# A nanobody against the histidine utilization repressor

Target, the histidine utilization repressor from Alphaproteobacteria: MAADTGAAGLASDMQKMTGPETGAALDKLSGSRREPLYKHMKEQIKKRIESGEWPENHRIPSENELVEALGVSRMTANRALRELAGEGVILRIQGRGSFVMPRKRSTSFLDVRNIADEIHERGSRHRASVILLQQEICGPELAEMLESQPGRTAFHSVIVHHEDEAPIQLEDRFVNAAMAPEYLEQDFNLLTPNAYLTRVAPISRTEQSIEAVLPQPWECRHLAISRSEPCLLIRRRTWSDGALVSSVRLLYPGLRYRLQSTF

Starting nanobody: DVQLQESGGGLVQAGGSLRLSCAASGSVLRMLFLGWWRQAPGKEREFVARIDTDGYTNLADSVKGRFTISIDSAENTLALQMNRLKPEDTAVYYCFALDSTLYWGQGTQVTVSS

The predicted pose of the binder on its target:
Amino acid sequence: MAADTGAAGLASDMQKMTGPETGAALDKLSGSRREPLYKHMKEQIKKRIESGEWPENHRIPSENELVEALGVSRMTANRALRELAGEGVILRIQGRGSFVMPRKRSTSFLDVRNIADEIHERGSRHRASVILLQQEICGPELAEMLESQPGRTAFHSVIVHHEDEAPIQLEDRFVNAAMAPEYLEQDFNLLTPNAYLTRVAPISRTEQSIEAVLPQPWECRHLAISRSEPCLLIRRRTWSDGALVSSVRLLYPGLRYRLQSTF
Amino acid sequence: DVQLQESGGGLVQAGGSLRLSCAASGSVLRMLFLGWWRQAPGKEREFVARIDTDGYTNLADSVKGRFTISIDSAENTLALQMNRLKPEDTAVYYCFALDSTLYWGQGTQVTVSS
Repeated sequence: MAADTGAAGLASDMQKMTGPETGAALDKLSGSRREPLYKHMKEQIKKRIESGEWPENHRIPSENELVEALGVSRMTANRALRELAGEGVILRIQGRGSFVMPRKRSTSFLDVRNIADEIHERGSRHRASVILLQQEICGPELAEMLESQPGRTAFHSVIVHHEDEAPIQLEDRFVNAAMAPEYLEQDFNLLTPNAYLTRVAPISRTEQSIEAVLPQPWECRHLAISRSEPCLLIRRRTWSDGALVSSVRLLYPGLRYRLQSTF
Repeated sequence: DVQLQESGGGLVQAGGSLRLSCAASGSVLRMLFLGWWRQAPGKEREFVARIDTDGYTNLADSVKGRFTISIDSAENTLALQMNRLKPEDTAVYYCFALDSTLYWGQGTQVTVSS
């Protein structure tokens, strides 16, 4: 613990911290019951967020700072932060820290939208992380999905889209190779698959559905969410002149995203 | 960018009282927690007390019943009232403020003579 920056000595030996139920039991908060310290820390953080004093993306104290300041165990500090993240109050980003959860982002359900354009229209920054971009040979199920034939070529991409560095959409797309033969040659850090496909195979028909789902373990890792966070799943199939171009699953953390329309 | 400055330390006889004050350049009401730690010569820092803006406090067992921590919002200061002082309370007392970042004061010496 490298806490030596003018803040002398950690009280990591704070083995003498009073237990939650006996500490300052009857001081200024002479209520009928004491709450555990981790819960009190959560409530103090929530109040700042709810009042707007800590706006979206505001940095939350680290576990180390909580331990150093309050003399609590690392387990207590971690519990408070973990629970706040699980409740959707803060967003924990590995390697970056914890931040006030951004407001849910809204998009129109009735249009086939490019996620980068949605993000830019909100005044936010888009970044893509390409997890997978490869050729696959259609088995029976993939062939049916793409209205193709077993043995034919498909392309598969998996991309995580970020808004202001927070994961907002996991795109899992299969593409009919005949409709977009140069798909694998594109730099999807610069152009989204949707934007590319729309240009090379103009949309003539779209089918789209929305479901509430729980994420799979691999999706949780890429979206930085728990297995219990409800997600919005958009499944979309797109045709150009009667031929199916792509089939995509778009998975959004439900605490970070909403679909909204005005008629 | 919060700066903290302690005052009110000094020499006092055992059984006496002192009131420490910590002035903050930012609003004390905007902090998650405010509090005090102390460090005696040759010893590790020891937690003393903390308070939030709702008045919830926690004090170390060694000072319960003798010390009181409070916020003066009008003066924008944190206070530590220390009564029935003992030689064992001799230390440099540091205030802290925690919001998104942890800030420390430079410390004030409290010496309790027997």

Residues are numbered sequentially along each chain, without an antibody numbering scheme. All structures and outcomes were computed rather than measured, with each effect inferred by comparing predicted interfaces.

The site centered on two helical stretches of the target and the loop between them. The first helix presented His40, Gln44 and Arg48 to the binder's CDR1 and CDR2. The target loop offered Glu53, Trp54, Arg59 and Pro61 to CDR1 and CDR3. The second helix, with target Glu65, Glu68, Ala69 and Leu70, met all three CDRs and the binder's framework residues Trp37 and Trp104. Each round applied one or more swaps to the incumbent, the best design so far.

Round 1. The p.Leu32Gly/p.Tyr56Trp variant was predicted to bind more weakly than the starting design, which remained the incumbent. Binder Leu32 in CDR1 had nestled among target Gln44, Ile45, Arg48 and Trp54, while Tyr56 in CDR2 lay against target Leu29 and His40. The variant could not be placed reliably, so its contacts were unknown. Glycine plausibly removed useful hydrophobic packing, but the tryptophan may also have contributed.

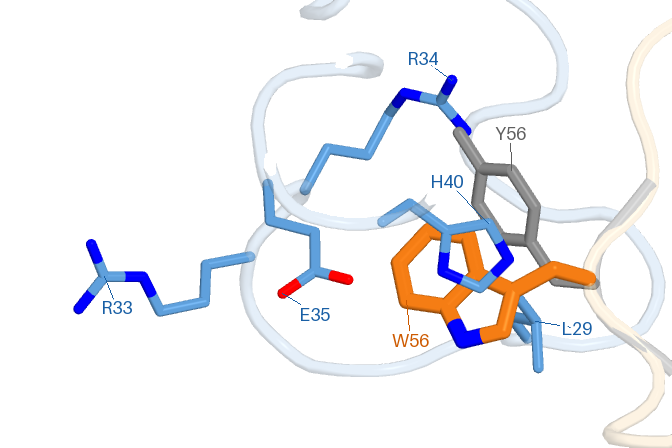
The p.Tyr56Trp swap, overlaid on the earlier pose, with the old side chain gray, the new one orange, and target Leu29, Arg33 and His40 among the blue residues. Dashes in these pictures mark polar contacts in a single prediction; some don't hold up in repeat predictions, and the text doesn't count them.

Round 2. For predicted binding, p.Asp99Tyr was beneficial, and the variant became the incumbent. The CDR3 aspartate had only grazed target Trp54 and Pro61, whereas tyrosine packed against and hydrogen-bonded to target Glu53 and Trp54. Its ring and hydroxyl probably suited this aromatic, acidic patch better than a short carboxylate did. The pose also moved, giving binder Thr101 a hydrogen bond to target Glu65 while some packing elsewhere was lost.

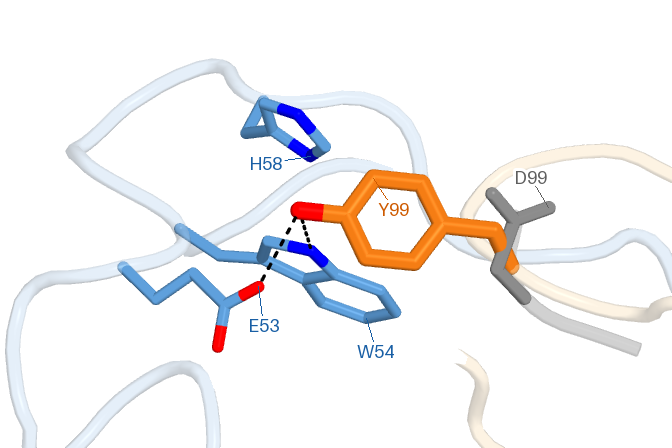
The p.Asp99Tyr swap beside target Glu53, Trp54 and His58.

Round 3. Variant p.Arg50Lys showed essentially no change in computed affinity and was not kept. Like arginine, lysine at this CDR2 position rested on target Leu37 and hydrogen-bonded to the backbone of target Leu70. Either long, positively charged donor apparently could do the job.

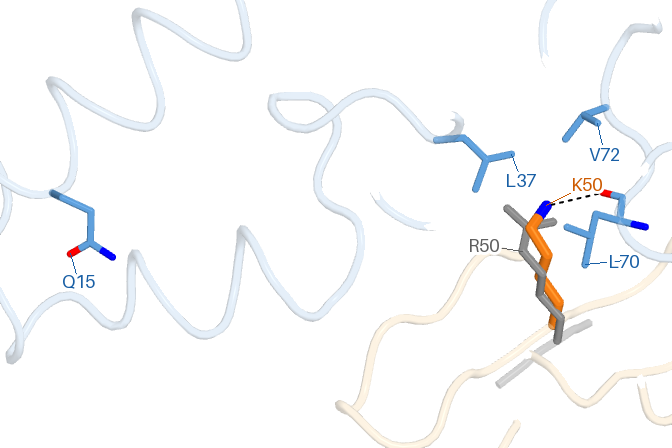
The p.Arg50Lys swap near target Leu37, Leu70 and Val72.

Round 4. The pair p.Asp52His/p.Ser100Thr was expected to weaken binding greatly, so the incumbent stayed. In CDR2, histidine preserved the aspartate's hydrogen bond to target Gln44 but lost that to target His40, and binder Asp54 lost its salt bridge to target Lys47. In CDR3, threonine retained serine's backbone hydrogen bond to target Arg59 and added packing against target Trp54, His58 and Arg59. Added contact thus did not guarantee a better fit, although neither swap could be blamed alone.

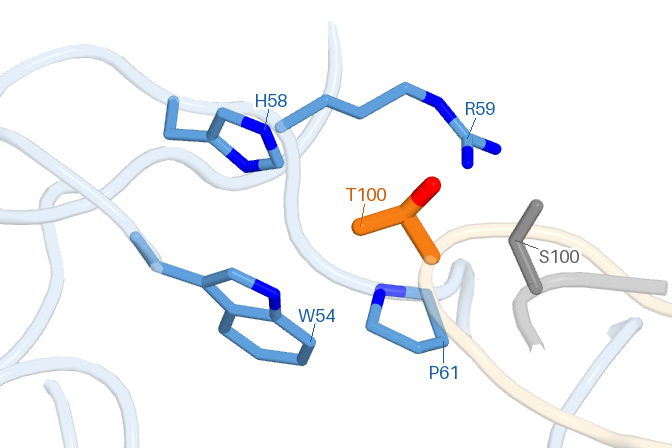
The p.Ser100Thr swap with target Trp54, His58, Arg59 and Pro61.

Round 5. Against the incumbent, p.Arg50Gln/p.Tyr56Ile was modelled as a weaker binder and was dropped. Both swaps lay in CDR2. Glutamine scarcely reached target Leu37 and Leu70, giving up arginine's hydrogen bond to the Leu70 backbone. Isoleucine kept the tyrosine's contact with target His40 but not with target Ser32. Lost reach at either position could explain the result.

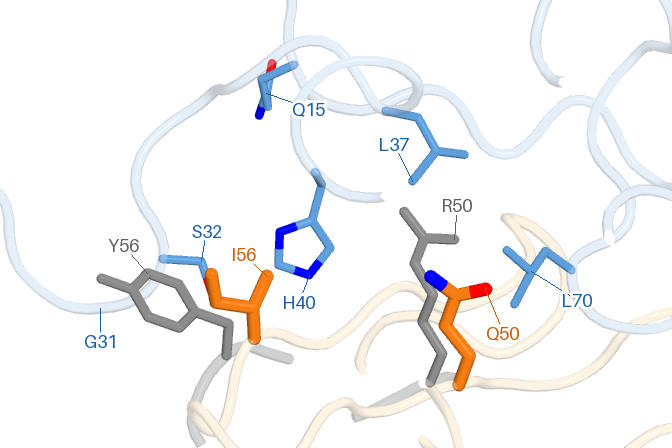
The p.Arg50Gln/p.Tyr56Ile swaps near target Ser32, Leu37, His40 and Leu70.

Round 6. For computed binding, p.Phe33Tyr/p.Arg50Gly was harmful, and the incumbent stood. Phe33 in CDR1 had touched target His40, Gln44 and Leu70, whereas tyrosine settled against target Met41, Ala69 and Leu70. Glycine offered nothing in place of arginine's contacts, and binder Trp37 moved its hydrogen bond from the backbone of target Ala69 to that of Glu68. Losing arginine was a plausible cost, but the added hydroxyl was not tested separately.

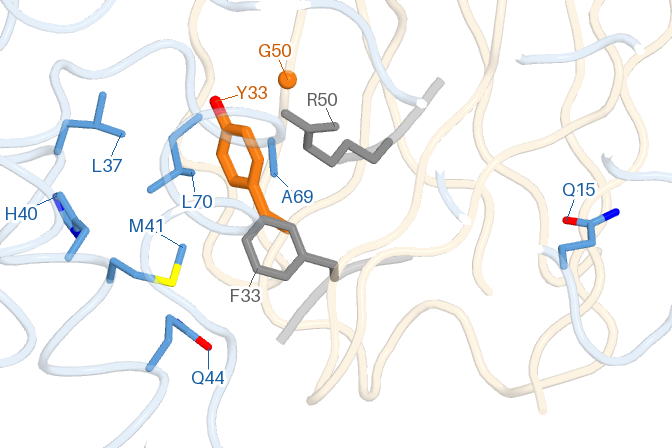
The p.Phe33Tyr/p.Arg50Gly swaps among target Leu37, His40, Met41, Ala69 and Leu70.

Round 7. Variant p.Asp52Trp/p.Asn58Tyr showed a large loss in predicted affinity and was discarded. Tryptophan spread over target Leu26, Leu37, His40, Met41, Gln44 and Leu70, but lacked the aspartate's hydrogen bonds to His40 and Gln44. Also in CDR2, Tyr58 brushed target Thr22 and Ala25, where asparagine had made no stable contact. The bulky indole may have displaced its neighbors, since binder Phe33 stopped packing against target Gln44.

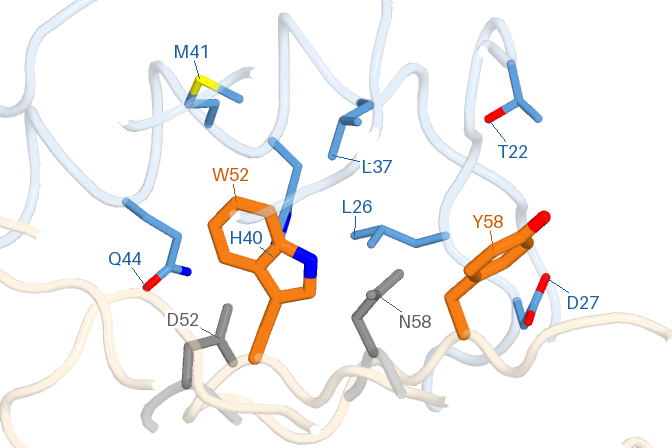
The p.Asp52Trp/p.Asn58Tyr swaps with target Thr22, Leu26, Leu37, His40 and Gln44.

Round 8. The pair p.Asp52Ser/p.Asn58Asp was expected to improve binding, and both swaps were carried forward. Serine kept the hydrogen bond to target His40 while letting go of target Gln44, and the new aspartate only skimmed target Ser30. These contacts did not readily explain the gain. A small residue may have let the binder settle better, as its Phe33 now reached target Leu37 and its Leu98 reached target Ala69.

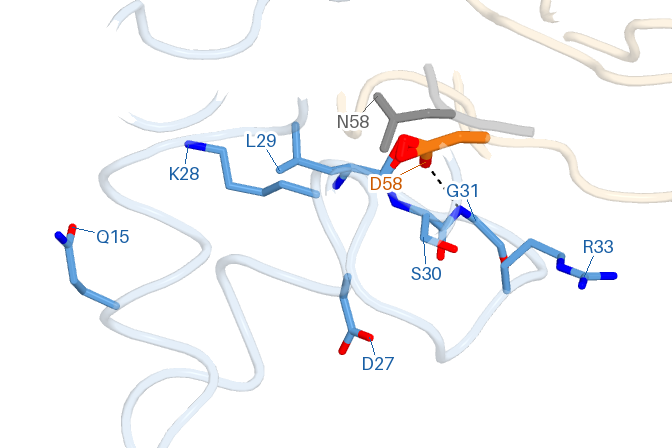
The p.Asn58Asp swap near target Lys28, Leu29, Ser30 and Arg33.

Round 9. The p.Thr57Trp/p.Thr101Ser variant was predicted to bind more tightly than the incumbent and replaced it. In CDR2, tryptophan packed against target Met17 and Ser30, where threonine had made only glancing contact. In CDR3, Thr101 had touched target Asp4 and hydrogen-bonded to target Glu65. Serine bonded to target Arg59 instead, while binder Leu102 gained a backbone hydrogen bond to target Glu65. Either the new packing or the rearranged bonds could have helped.

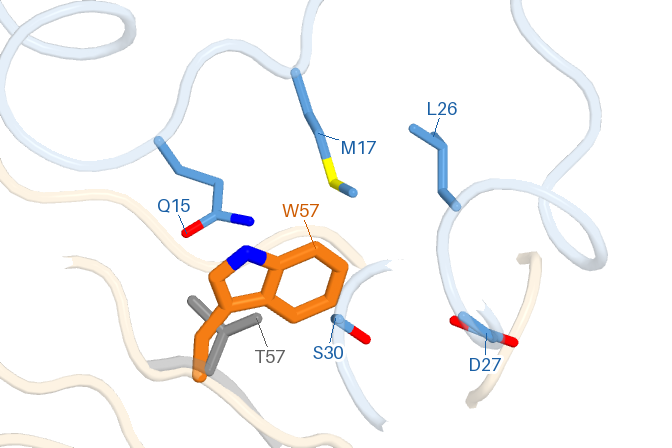
The p.Thr57Trp swap near target Met17, Leu26 and Ser30, with the old binder overlaid on the new pose.

Round 10. For modelled binding, p.Ser100Tyr was very harmful, and serine stayed. The backbone hydrogen bond to target Arg59 survived, and the ring added packing against target Trp54 and His58. Because this swap came alone, the loss could be traced to binder position 100. The contacts did not reveal the cause, but a large side chain may have crowded CDR3 against the target loop.

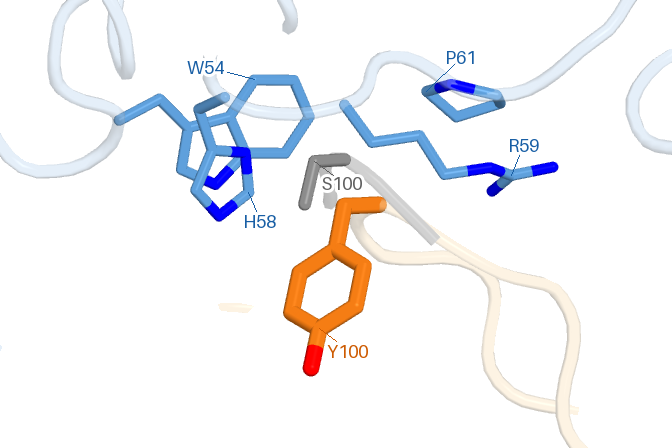
The p.Ser100Tyr swap beside target Trp54, His58, Arg59 and Pro61.

Round 11. Variant p.Phe96Tyr gave about the same computed affinity and was not adopted. Phe96 in CDR3 had covered target Ala69 and Leu70. Tyrosine stayed against Ala69 and hydrogen-bonded to its backbone, but no longer packed against Leu70. The polar gain may simply have offset the hydrophobic loss.

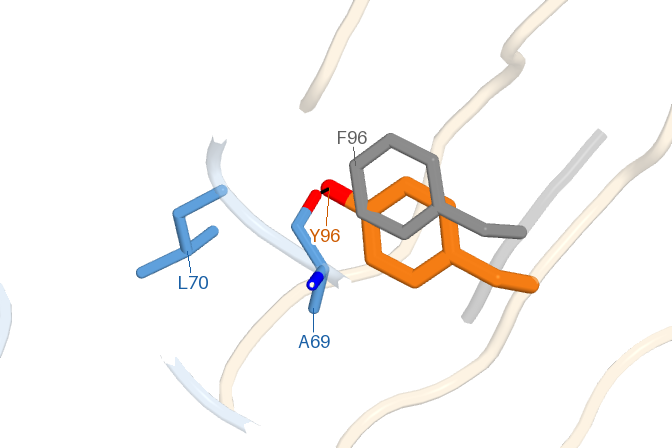
The p.Phe96Tyr swap with target Ala69 and Leu70.

Round 12. The pair p.Phe33Ile/p.Gly55Asn was expected to weaken binding and was set aside. Phenylalanine had spanned target Leu37, His40, Met41 and Leu70, while isoleucine reached only Met41 and Leu70. Position 55 in CDR2 remained peripheral, trading a faint touch on target Arg33 for one on target Leu29. Poorer packing across the helices seemed the likelier cause, although replacing glycine can also strain a turn.

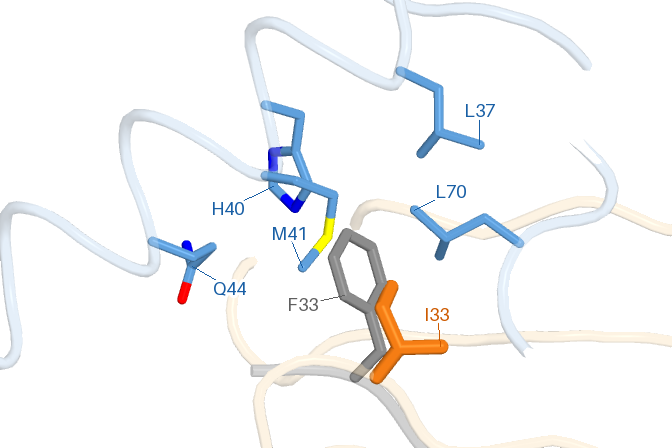
The p.Phe33Ile swap among target Leu37, His40, Met41, Gln44 and Leu70.

Round 13. Compared with the incumbent, p.Arg50Ser/p.Phe96Ser was predicted to bind less tightly and was not retained. Binder Ser50 lost arginine's packing against target Leu37 and its bond to the backbone of target Leu70. Binder Ser96 made no lasting contact where the ring had met target Ala69 and Leu70. Both serines were probably too short to hold the second helix.

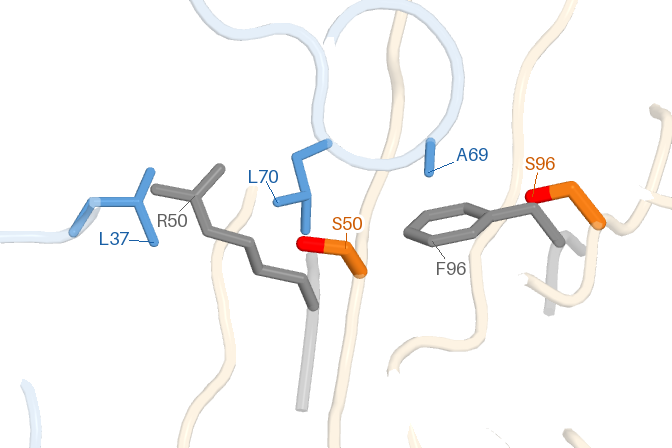
The p.Arg50Ser/p.Phe96Ser swaps near target Leu37, Ala69 and Leu70.

Round 14. For predicted binding, p.Ser101Trp was inconsequential, leaving the incumbent in place. Serine's hydrogen bond to target Arg59 gave way to packing against the same residue. Aromatic rings can lie favorably along arginine, so one interaction may have compensated for the other.

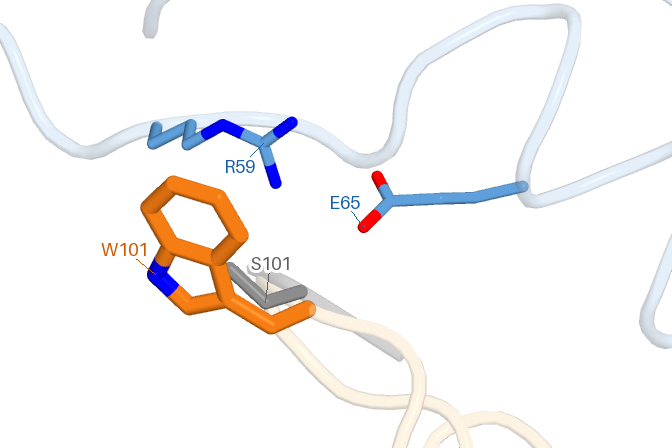
The p.Ser101Trp swap beside target Arg59 and Glu65.

Round 15. Variant p.Trp57His showed no appreciable change in modelled affinity, and tryptophan stayed. Histidine lost the packing against target Met17 and Ser30 and found no stable replacement. That packing therefore seemed to matter little, which cautioned against crediting it with the gain in round 9.

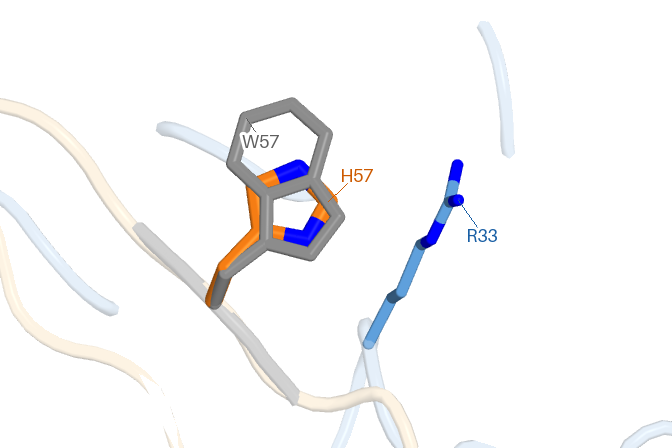
The p.Trp57His swap near target Arg33, with the old binder overlaid on the new pose.

Round 16. The pair p.Trp57Thr/p.Ser100Thr was expected to weaken binding sharply and was rejected. Binder Thr57 gave up target Met17 and Ser30 and merely grazed target Arg34. Binder Thr100 kept the backbone bond to target Arg59 and again pressed on target Trp54, His58 and Arg59, while binder Leu102 lost its backbone bond to target Glu65. Rounds 4, 10 and 15 made binder position 100 the stronger suspect, though threonine there was never tested alone.

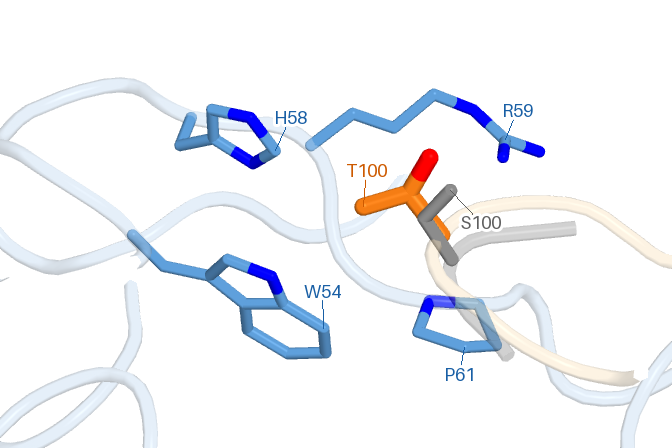
The p.Ser100Thr swap near target Trp54, His58, Arg59 and Pro61.

Round 17. The p.Ser100Arg/p.Ser101Glu variant was predicted to bind far more weakly than the incumbent, which was retained. Arginine packed against target Trp54 and His58 and hydrogen-bonded to His58, while glutamate hardly touched target Glu65. Neither position kept its bond to target Arg59. Those lost bonds, the arginine's bulk, or repulsion between the glutamates could each have contributed.

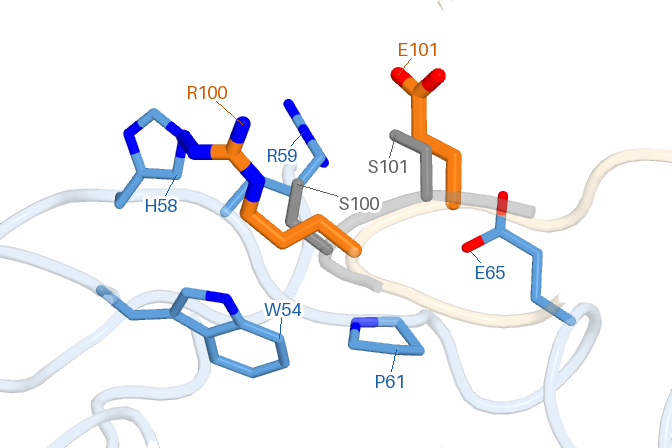
The p.Ser100Arg/p.Ser101Glu swaps with target Trp54, His58, Arg59 and Glu65.

The best design overall was the incumbent from round 9. It carried p.Asp52Ser/p.Thr57Trp/p.Asn58Asp/p.Asp99Tyr/p.Thr101Ser, had a confidently modelled interface, and was predicted to bind far better than the start.

Final nanobody: DVQLQESGGGLVQAGGSLRLSCAASGSVLRMLFLGWWRQAPGKEREFVARISTDGYWDLADSVKGRFTISIDSAENTLALQMNRLKPEDTAVYYCFALYSSLYWGQGTQVTVSS

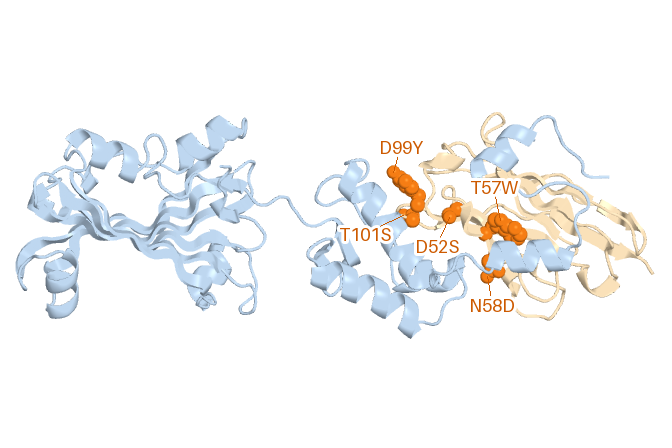
The whole final complex, with the target pale blue, the binder pale orange and the side chains that differ from the start as orange spheres.

Along the target loop, the predictions favored tyrosine at binder position 99, where it packed and hydrogen-bonded with target Glu53 and Trp54. This was the only gain isolated to a single swap. Beside it they favored serine at position 100, with its backbone bond to target Arg59. Position 101 was more permissive, as serine and tryptophan fared alike.

Across the helices, the predictions favored phenylalanine at binder position 33, an aromatic ring at 96 over target Ala69, and arginine or lysine at 50 to reach the backbone of target Leu70. Binder position 52 did best with a small polar residue bonded to target His40, namely serine, introduced together with binder Asp58. Binder Leu32 appeared worth keeping against target Arg48 and Trp54. Most of these preferences rested on paired swaps and remained inferences. Framework Trp37, Arg45 and Trp104 engaged the target around Glu68 and Ala69 but were never varied, while the packing of binder Trp57 appeared dispensable.

The predictions disfavored variants that trimmed binder positions 32, 33 or 96, or put a short, neutral residue at 50. Above all, they disfavored enlarging binder positions 52 and 100: every large predicted loss included a bigger side chain at one or both, even when that side chain touched more of the target.